# Side-chain changes in a nanobody designed against a taro storage protein

The starting design was a nanobody of 113 residues, modelled against the 12kD storage protein of taro, Colocasia esculenta.

Target sequence: NIPFTNNLLFSGQVLYGDGRLTAKNHQLVMQGDCNLVLYGGKYGWQSNTHGNGEHCFLRLNHKGELIIKDDDFKTIWSSSSSSKQGDYVLILRDDGFAVIYGPAIWETSPQ

Starting nanobody sequence: QVQLVESGGGLVQPGRSLRLSCAASGYDFSYYYMAWYRQAPGKQRELVASIASDGSTKYADSVKGRFTISRDNGKNTVYLQMNSLKPEDTAVYYCNVLGSDYWGQGTQVTVSS

A model of the two together, with the target as the first chain:
Amino acid sequence: NIPFTNNLLFSGQVLYGDGRLTAKNHQLVMQGDCNLVLYGGKYGWQSNTHGNGEHCFLRLNHKGELIIKDDDFKTIWSSSSSSKQGDYVLILRDDGFAVIYGPAIWETSPQ
Amino acid sequence: QVQLVESGGGLVQPGRSLRLSCAASGYDFSYYYMAWYRQAPGKQRELVASIASDGSTKYADSVKGRFTISRDNGKNTVYLQMNSLKPEDTAVYYCNVLGSDYWGQGTQVTVSS
């Protein structure tokens, strides 16, 4: 159980079995069975990878690719998105779509 | 900041045992999956064992029945009990927060007569 609900996954971060993003009545769940499933709303979606690995994790990399790997780093599923090196964020929006945004194009300078 | 500190490595004779420890800090340890990897000279780093937050485990075929991974969420520590050690187990052993860029410094295990 995660005590605080979050709809963001930043590049470099991971979700493990039953970790999830939540927005309104929608959840994007990295299930313990290695399937990534979007629940709620009008349209369903899944990676369709039930049983394809053990100890799977979901990671957003620094090229904007969302990847499921197992603990031997075998790629189980990929969003097949890729762009220039940078900082990205996966957002589960209130309208029920999970969308990757980035790369970051501006930041405040350190003082 | 995330820190992983391995300990327990050493030089031992074949057939003997060692227990590795990995003390973790700087993150919510109980949520994350943890793994032990090893790297022998001239070889790629390979999975030895992994443990999920609920305690379920997975082992490389080469260590099944001889090694046991465990965790103590109260002490933020992961262990690798290594029994019946063989010369082939000689490597630097690394603790890792699974899927992340966080690795320990490694601890050397050498099995030699």

All structures and outcomes were computed rather than measured, with each effect judged by comparing predicted interfaces. Residues are numbered sequentially along each chain, not by an antibody convention.

The nanobody sat across several target strands and loops, using all three complementarity-determining regions (CDRs). In CDR1, Y31, Y32 and Y33 gathered around target Y16. CDR2 made polar contacts with target H55 and D71, while framework residues Y37 and L47 also met target D71. In CDR3, L98 lay against target F57, and G99 and D101 engaged target R59. Each variant was made from the best design so far, the incumbent, and compared with it.

## Y32L and L98D

The first variant replaced Y32, which rested on target V14 and Y16, and L98, which packed against target F57 and D71 and hydrogen-bonded through its backbone to target Y16. It ranked far lower and could not be placed reliably. Aspartate beside the acidic target D71 may have been repelled, although the lost ring at binder position 32 could also have mattered.

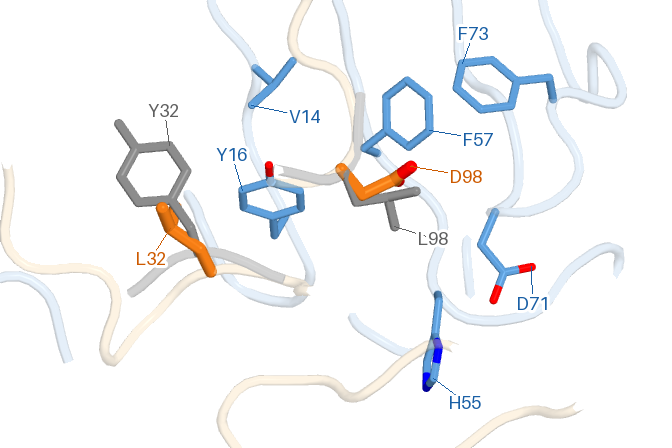
L98D and Y32L on the incumbent's pose near target V14, Y16, F57 and D71, with old side chains gray, new ones orange and target residues blue. Dashes in these pictures mark polar contacts in a single prediction; the description keeps to bonds found in a majority of the models.

## Y33L and L98H

Binder Y33 lay against target Y16 and H55 and hydrogen-bonded to the backbone of target G17. It became leucine, while L98, beside target F57 and D71, became histidine. The ranking hardly moved.

In a shifted pose, L33 kept the packing but lost the hydrogen bond. H98 retained its backbone bond to target Y16, bonded to the backbone of target D71 and met target F73. Elsewhere, binder D54, K58 and S100 gained contacts as Y31 and Y37 lost theirs, suggesting a roughly even exchange. Neither change was kept.

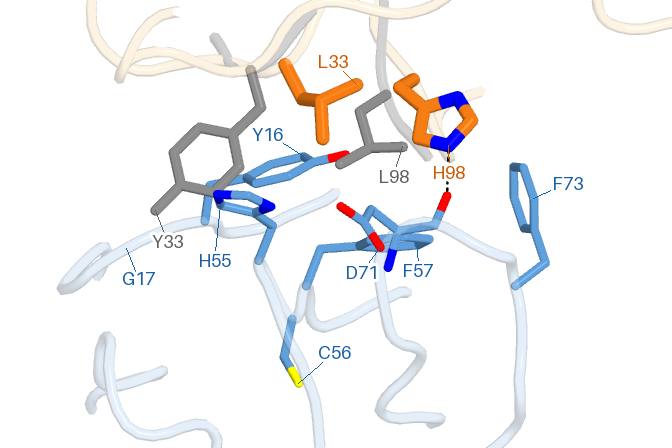
L98H and Y33L among target Y16, G17, H55, F57, D71 and F73.

## Y33A and S56G

These changes removed the Y33 ring from target Y16 and H55, along with the CDR2 hydroxyl of S56, a hydrogen-bond partner of target H55. A large predicted loss followed, and no dependable pose emerged. Trimming both side chains probably left too little surface against that histidine.

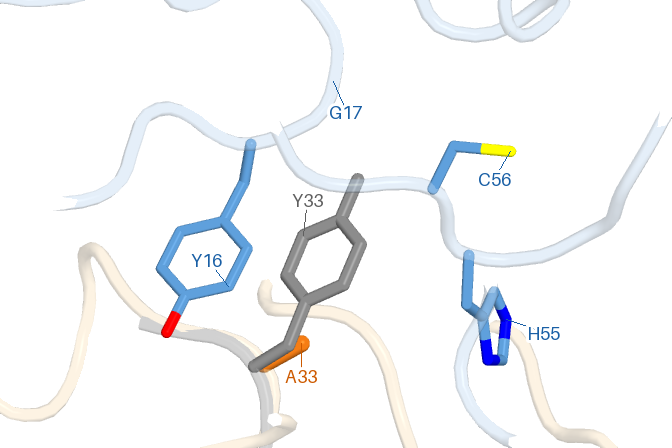
Y33A on the incumbent's pose, beside target Y16, G17, H55 and C56.

## Y31F and L98D

Binder Y31, which leaned on target Y16, lost its hydroxyl, and aspartate again replaced the leucine against target F57 and D71. The pair was predicted to destabilize the complex greatly, leaving its geometry uncertain. Because phenylalanine preserved the ring, L98D seemed the likelier cause, though it was not isolated.

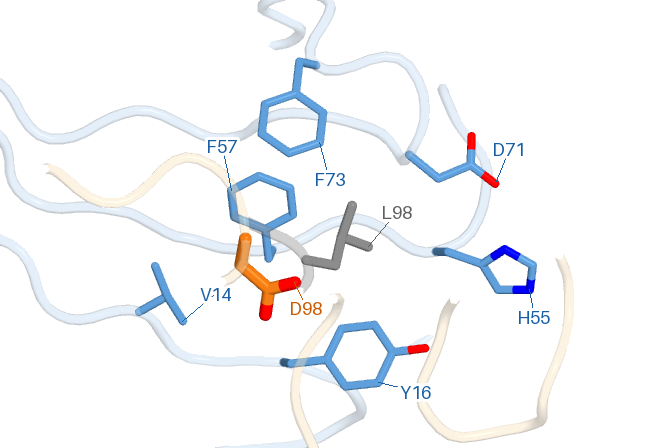
L98D with target Y16, F57, D71 and F73.

## T57N and L98D

Here the same replacement of L98, next to target F57 and D71, accompanied a change at CDR2 residue T57, which only grazed target H55. This variant also ranked far lower, without a credible pose. Recurring losses with different partners strengthened the inference that a carboxylate suited neither the aromatic face of target F57 nor the charge of target D71.

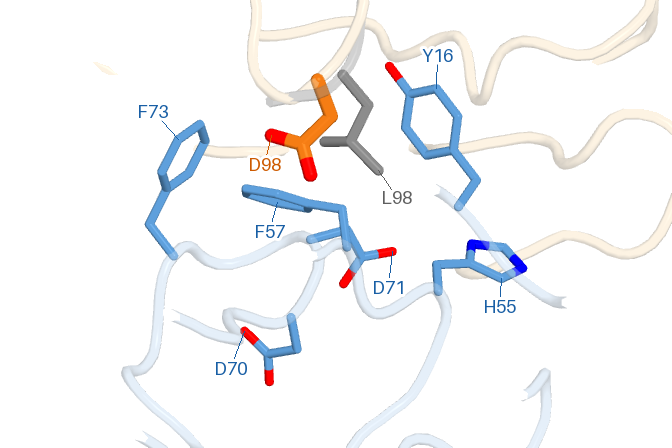
L98D on the incumbent's pose, near target F57, D70, D71 and F73.

## L98Y and G99P

Two CDR3 neighbors changed together: L98, against target F57 and D71, and G99, whose backbone hydrogen-bonded to target R59. The predicted loss was large, and the new contacts could not be assigned. Proline restricts the backbone and lacks an amide hydrogen, while tyrosine adds bulk, so either might have disturbed the loop.

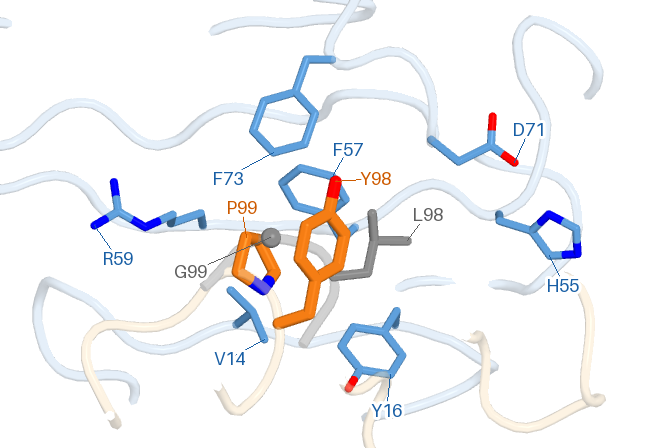
L98Y and G99P beside target Y16, F57, R59 and D71.

## Y33D and D101R

An acid replaced the Y33 ring on target Y16 and H55, and arginine replaced D101, the salt-bridge partner of target R59. The variant ranked far below the incumbent and had no trustworthy placement. Lost packing and two facing positive charges were both plausible causes.

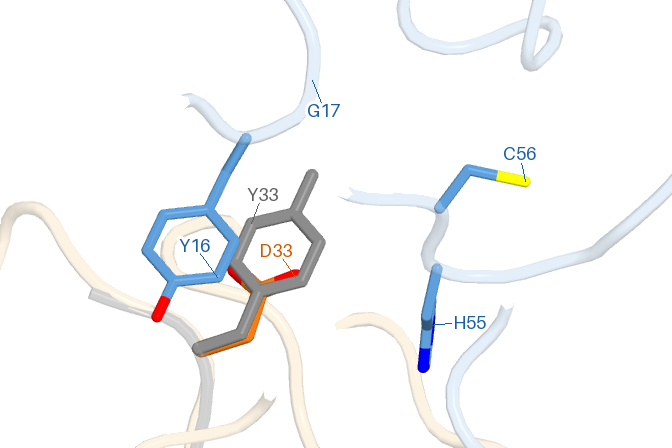
Y33D on the incumbent's pose, with target Y16, G17, H55 and C56.

## K58H and V97M

In CDR2, K58 lay along target E54 and D71, forming a salt bridge with the latter; in CDR3, V97 just brushed target Y16. Changing both was predicted to destabilize the complex severely. No reliable structure resulted, but histidine, shorter and mostly uncharged, would probably have lost the bridge, and methionine may have crowded CDR3.

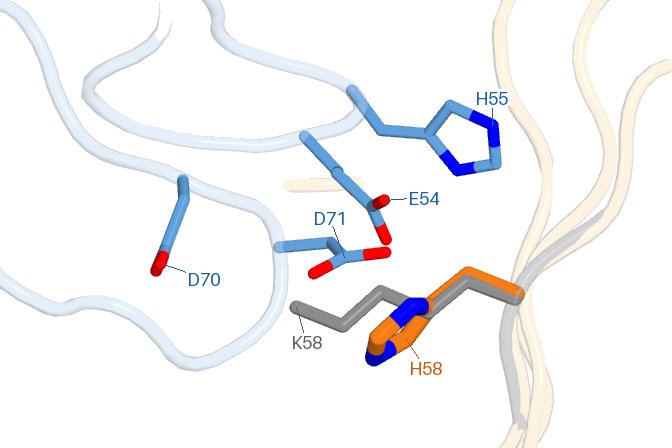
K58H on the incumbent's pose, near target E54, H55, D70 and D71.

## Y31L and I51H

This variant altered Y31, which rested on target Y16, and CDR2 residue I51, which scarcely reached target H55. It ranked about level with the incumbent and was not retained. L31 packed against target I2 instead, H51 stayed peripheral, and K58 gained a salt bridge to target D72. The original contact of Y31 therefore appeared replaceable.

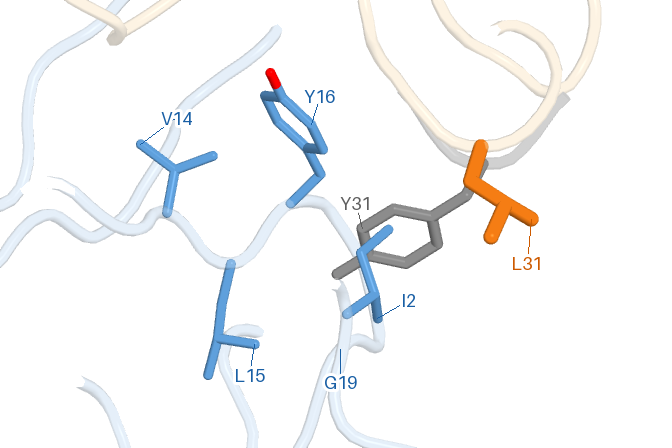
Y31L among target I2, V14, Y16 and G19.

## Y32F and L98G

Binder Y32, on target V14 and Y16, lost its hydroxyl, while L98 lost the entire side chain that met target F57 and D71. The result was a predicted loss with an uncertain pose. Glycine would have removed packing and loosened CDR3, making it the more likely cause.

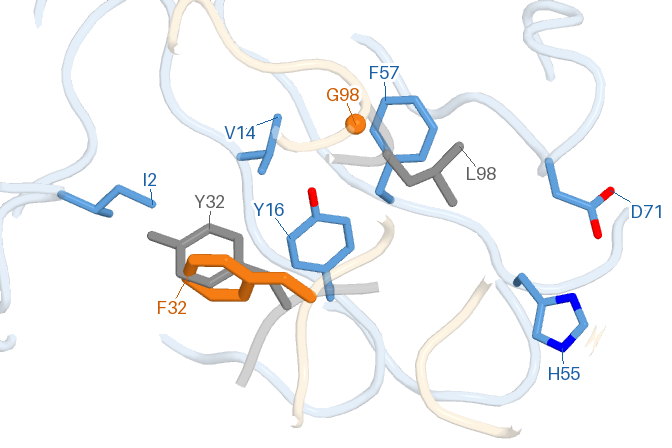
L98G and Y32F near target V14, Y16, F57 and D71.

## I51Q

Glutamine alone replaced I51, at the fringe of target H55. Neither gain nor loss was evident, and the incumbent stood. Q51 remained marginal, although K58 formed a salt bridge with target E54. Binder position 51 seemed to contribute little directly.

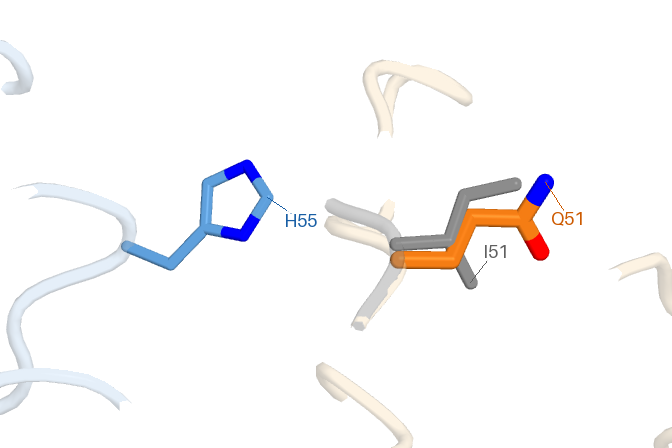
I51Q beside target H55.

## Y32R and D101E

Arginine replaced Y32 against target V14 and Y16, and glutamate lengthened the binder acid paired with target R59. The ranking was essentially unchanged, so neither was carried forward. R32 still lay on target Y16, while E101 kept the salt bridge and hydrogen-bonded to target H62. Binder K58 and L98 gained contacts, and Y31 left target Y16. Preserving the negative charge plausibly made the longer side chain acceptable.

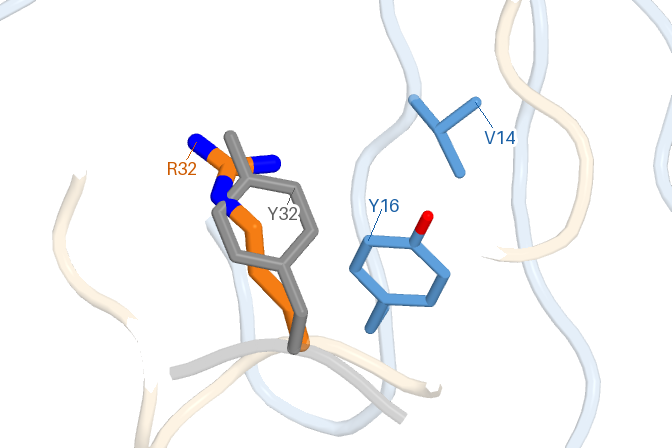
Y32R with target V14 and Y16.

## Y32N and G99A

A small amide replaced the Y32 ring on target V14 and Y16, and a methyl group was added at G99, whose backbone bonded to target R59. Together they brought a large predicted loss and no settled pose. Reduced CDR1 packing or an altered CDR3 conformation could have been responsible.

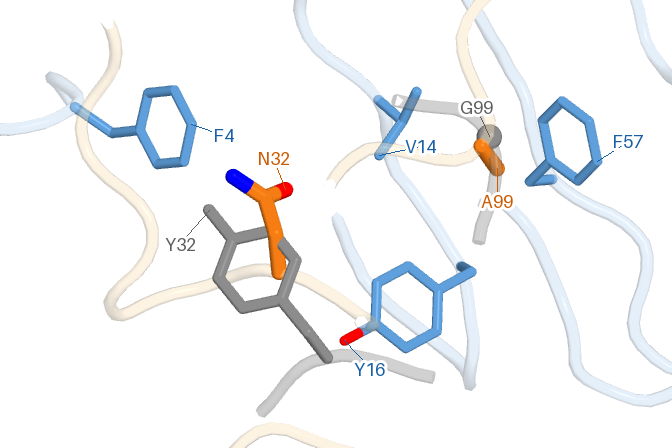
G99A and Y32N near target F4, V14, Y16 and F57.

## G99S and D101T

Both binder partners of target R59, the backbone-bonded G99 and the salt-bridged D101, became hydroxyl-bearing residues. The variant ranked much lower, with its placement in doubt. Threonine could not supply the charge that had complemented the arginine, a likely cost, though serine may have contributed too.

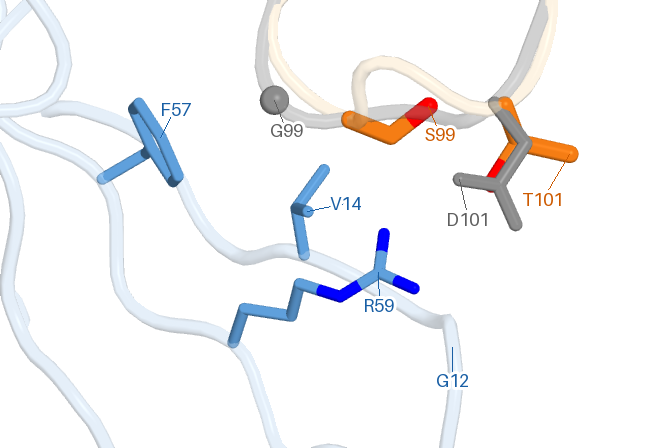
G99S and D101T on the incumbent's pose, with target G12, V14, F57 and R59.

## Y31I and D101S

Isoleucine replaced Y31 on target Y16, and serine replaced D101 opposite target R59. These changes were predicted to destabilize the complex, and no pose was dependable. Since leucine had been tolerated at binder position 31, suspicion fell mainly on the missing salt bridge.

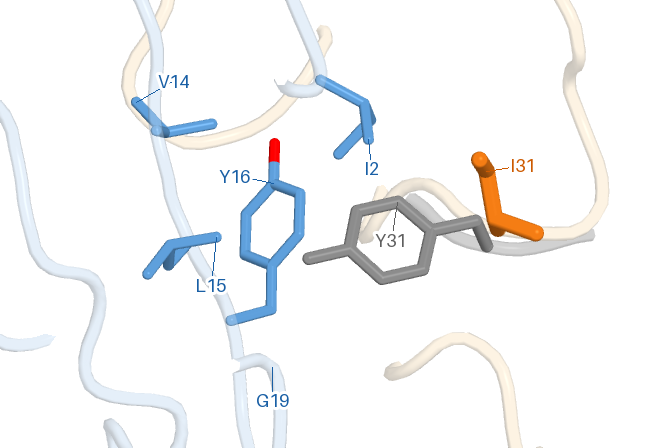
Y31I among target I2, V14, Y16 and G19.

## Y33W

A single change enlarged Y33, which touched target Y16 and H55 and bonded to the backbone of target G17. The variant ranked far higher and became the incumbent.

W33 gave up the hydrogen bond but extended its packing to target C56 and F57. Binder Y31 gained a bond to the backbone of target Y16 and contact with target G19, while K58 bridged to target D72. Binder Y37 lost its contacts with target D71 and F73, and S50 its bond to target H55. The broader indole ring apparently covered this largely aromatic patch well enough to outweigh those losses.

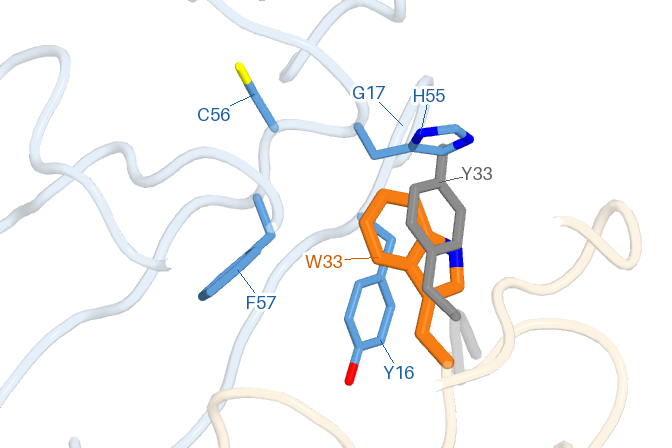
Y33W against target Y16, G17, H55, C56 and F57.

## Y32F and G99D

With W33 in place, Y32 rested on target Y16 and the G99 backbone bonded to target R59. Replacing them was predicted to stabilize the complex, and both changes were carried forward.

F32 only skimmed target Y16. D99 kept the backbone bond, packed against target F57, K69 and F73, and formed a salt bridge with that lysine; binder S56 also settled against target H55. The contacts pointed toward D99, although it was not tested alone. Unlike proline, alanine or serine, aspartate offered a charge complementary to target K69.

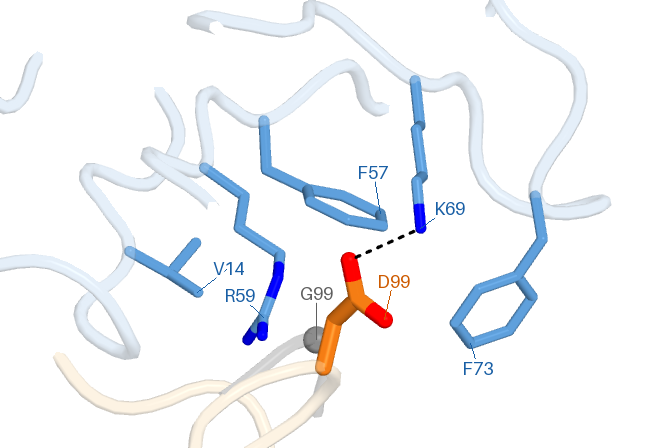
G99D with target F57, R59, K69 and F73.

## A52F and S56A

In CDR2, A52 hardly reached target H55, whereas S56 both packed against it and hydrogen-bonded to it. Changing the two yielded a predicted gain and a new incumbent. F52 lay against target H55 and D71, A56 largely withdrew, and W33 added contact with target G17. Aromatic packing may have more than repaid the lost hydrogen bond, but the two effects were not separated.

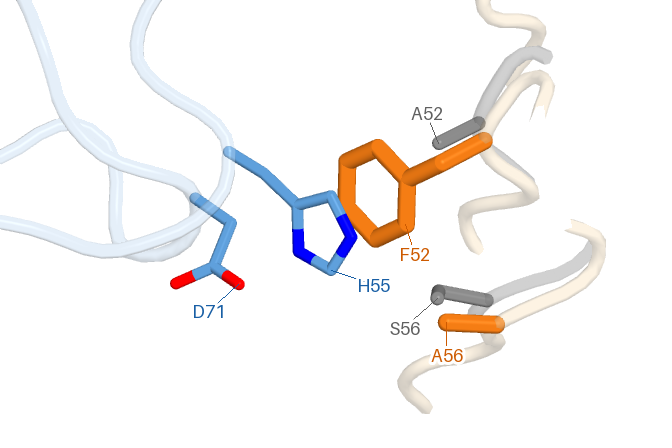
A52F and S56A beside target H55 and D71.

## K58Y and D101H

In this incumbent, K58 formed salt bridges with target D71 and D72. Binder D101 paired with target R59, hydrogen-bonded to target H62, and met target G12 through packing and a backbone bond. With both replaced, the variant ranked far lower and lacked a reliable pose. Removing charge pairs from two separate loops probably cost more than the new rings could return.

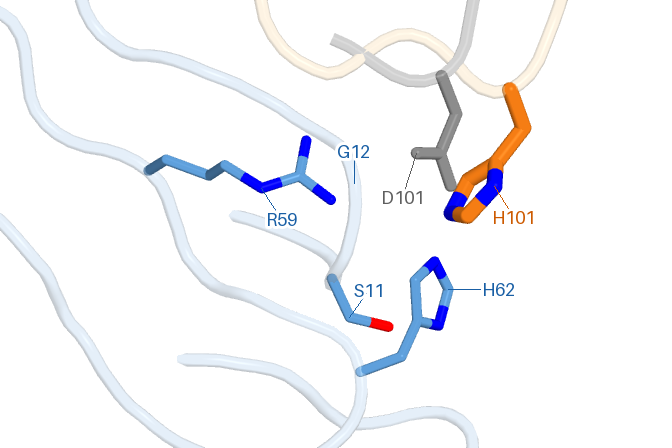
D101H on the incumbent's pose, near target S11, G12, R59 and H62.

## The design with Y32F, Y33W, A52F, S56A and G99D

The best design overall carried these five changes. It ranked far higher than the start, and its interface was predicted with confidence.

Final sequence: QVQLVESGGGLVQPGRSLRLSCAASGYDFSYFWMAWYRQAPGKQRELVASIFSDGATKYADSVKGRFTISRDNGKNTVYLQMNSLKPEDTAVYYCNVLDSDYWGQGTQVTVSS

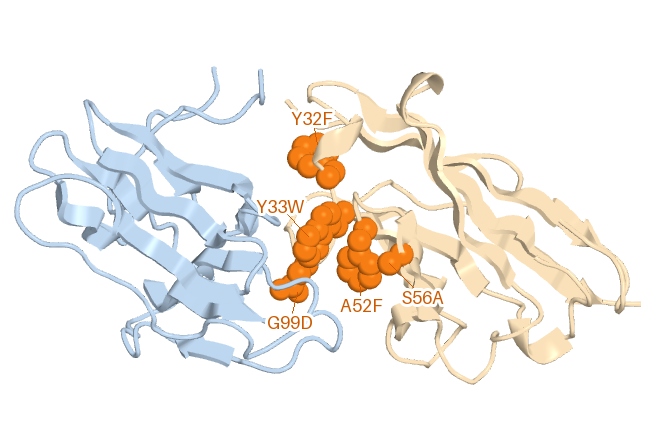
The whole final complex, with the target pale blue, the binder pale orange and side chains that differ from the start as orange spheres.

The predictions favored a binder that covered target Y16, H55 and F57 with large, mostly nonpolar side chains. Tryptophan at binder position 33 had the clearest support, as the only gain isolated by a single change. It was joined by F52 against target H55 and D71, and by L98 against target Y16, F57 and F73. Around this core, the favored arrangement matched charges: binder K58 with target D71 and D72, binder D99 with target K69, and an acid at binder position 101 with target R59. Binder positions 31, 32 and 51 accepted some variety.

The warnings were less certain, because every loss involved paired changes. Within that limit, the predictions argued against aspartate or glycine at binder position 98, a small or acidic residue at 33, and proline, alanine or serine at 99. They also consistently disfavored variants that gave up the positive charge at 58 or the negative charge at 101.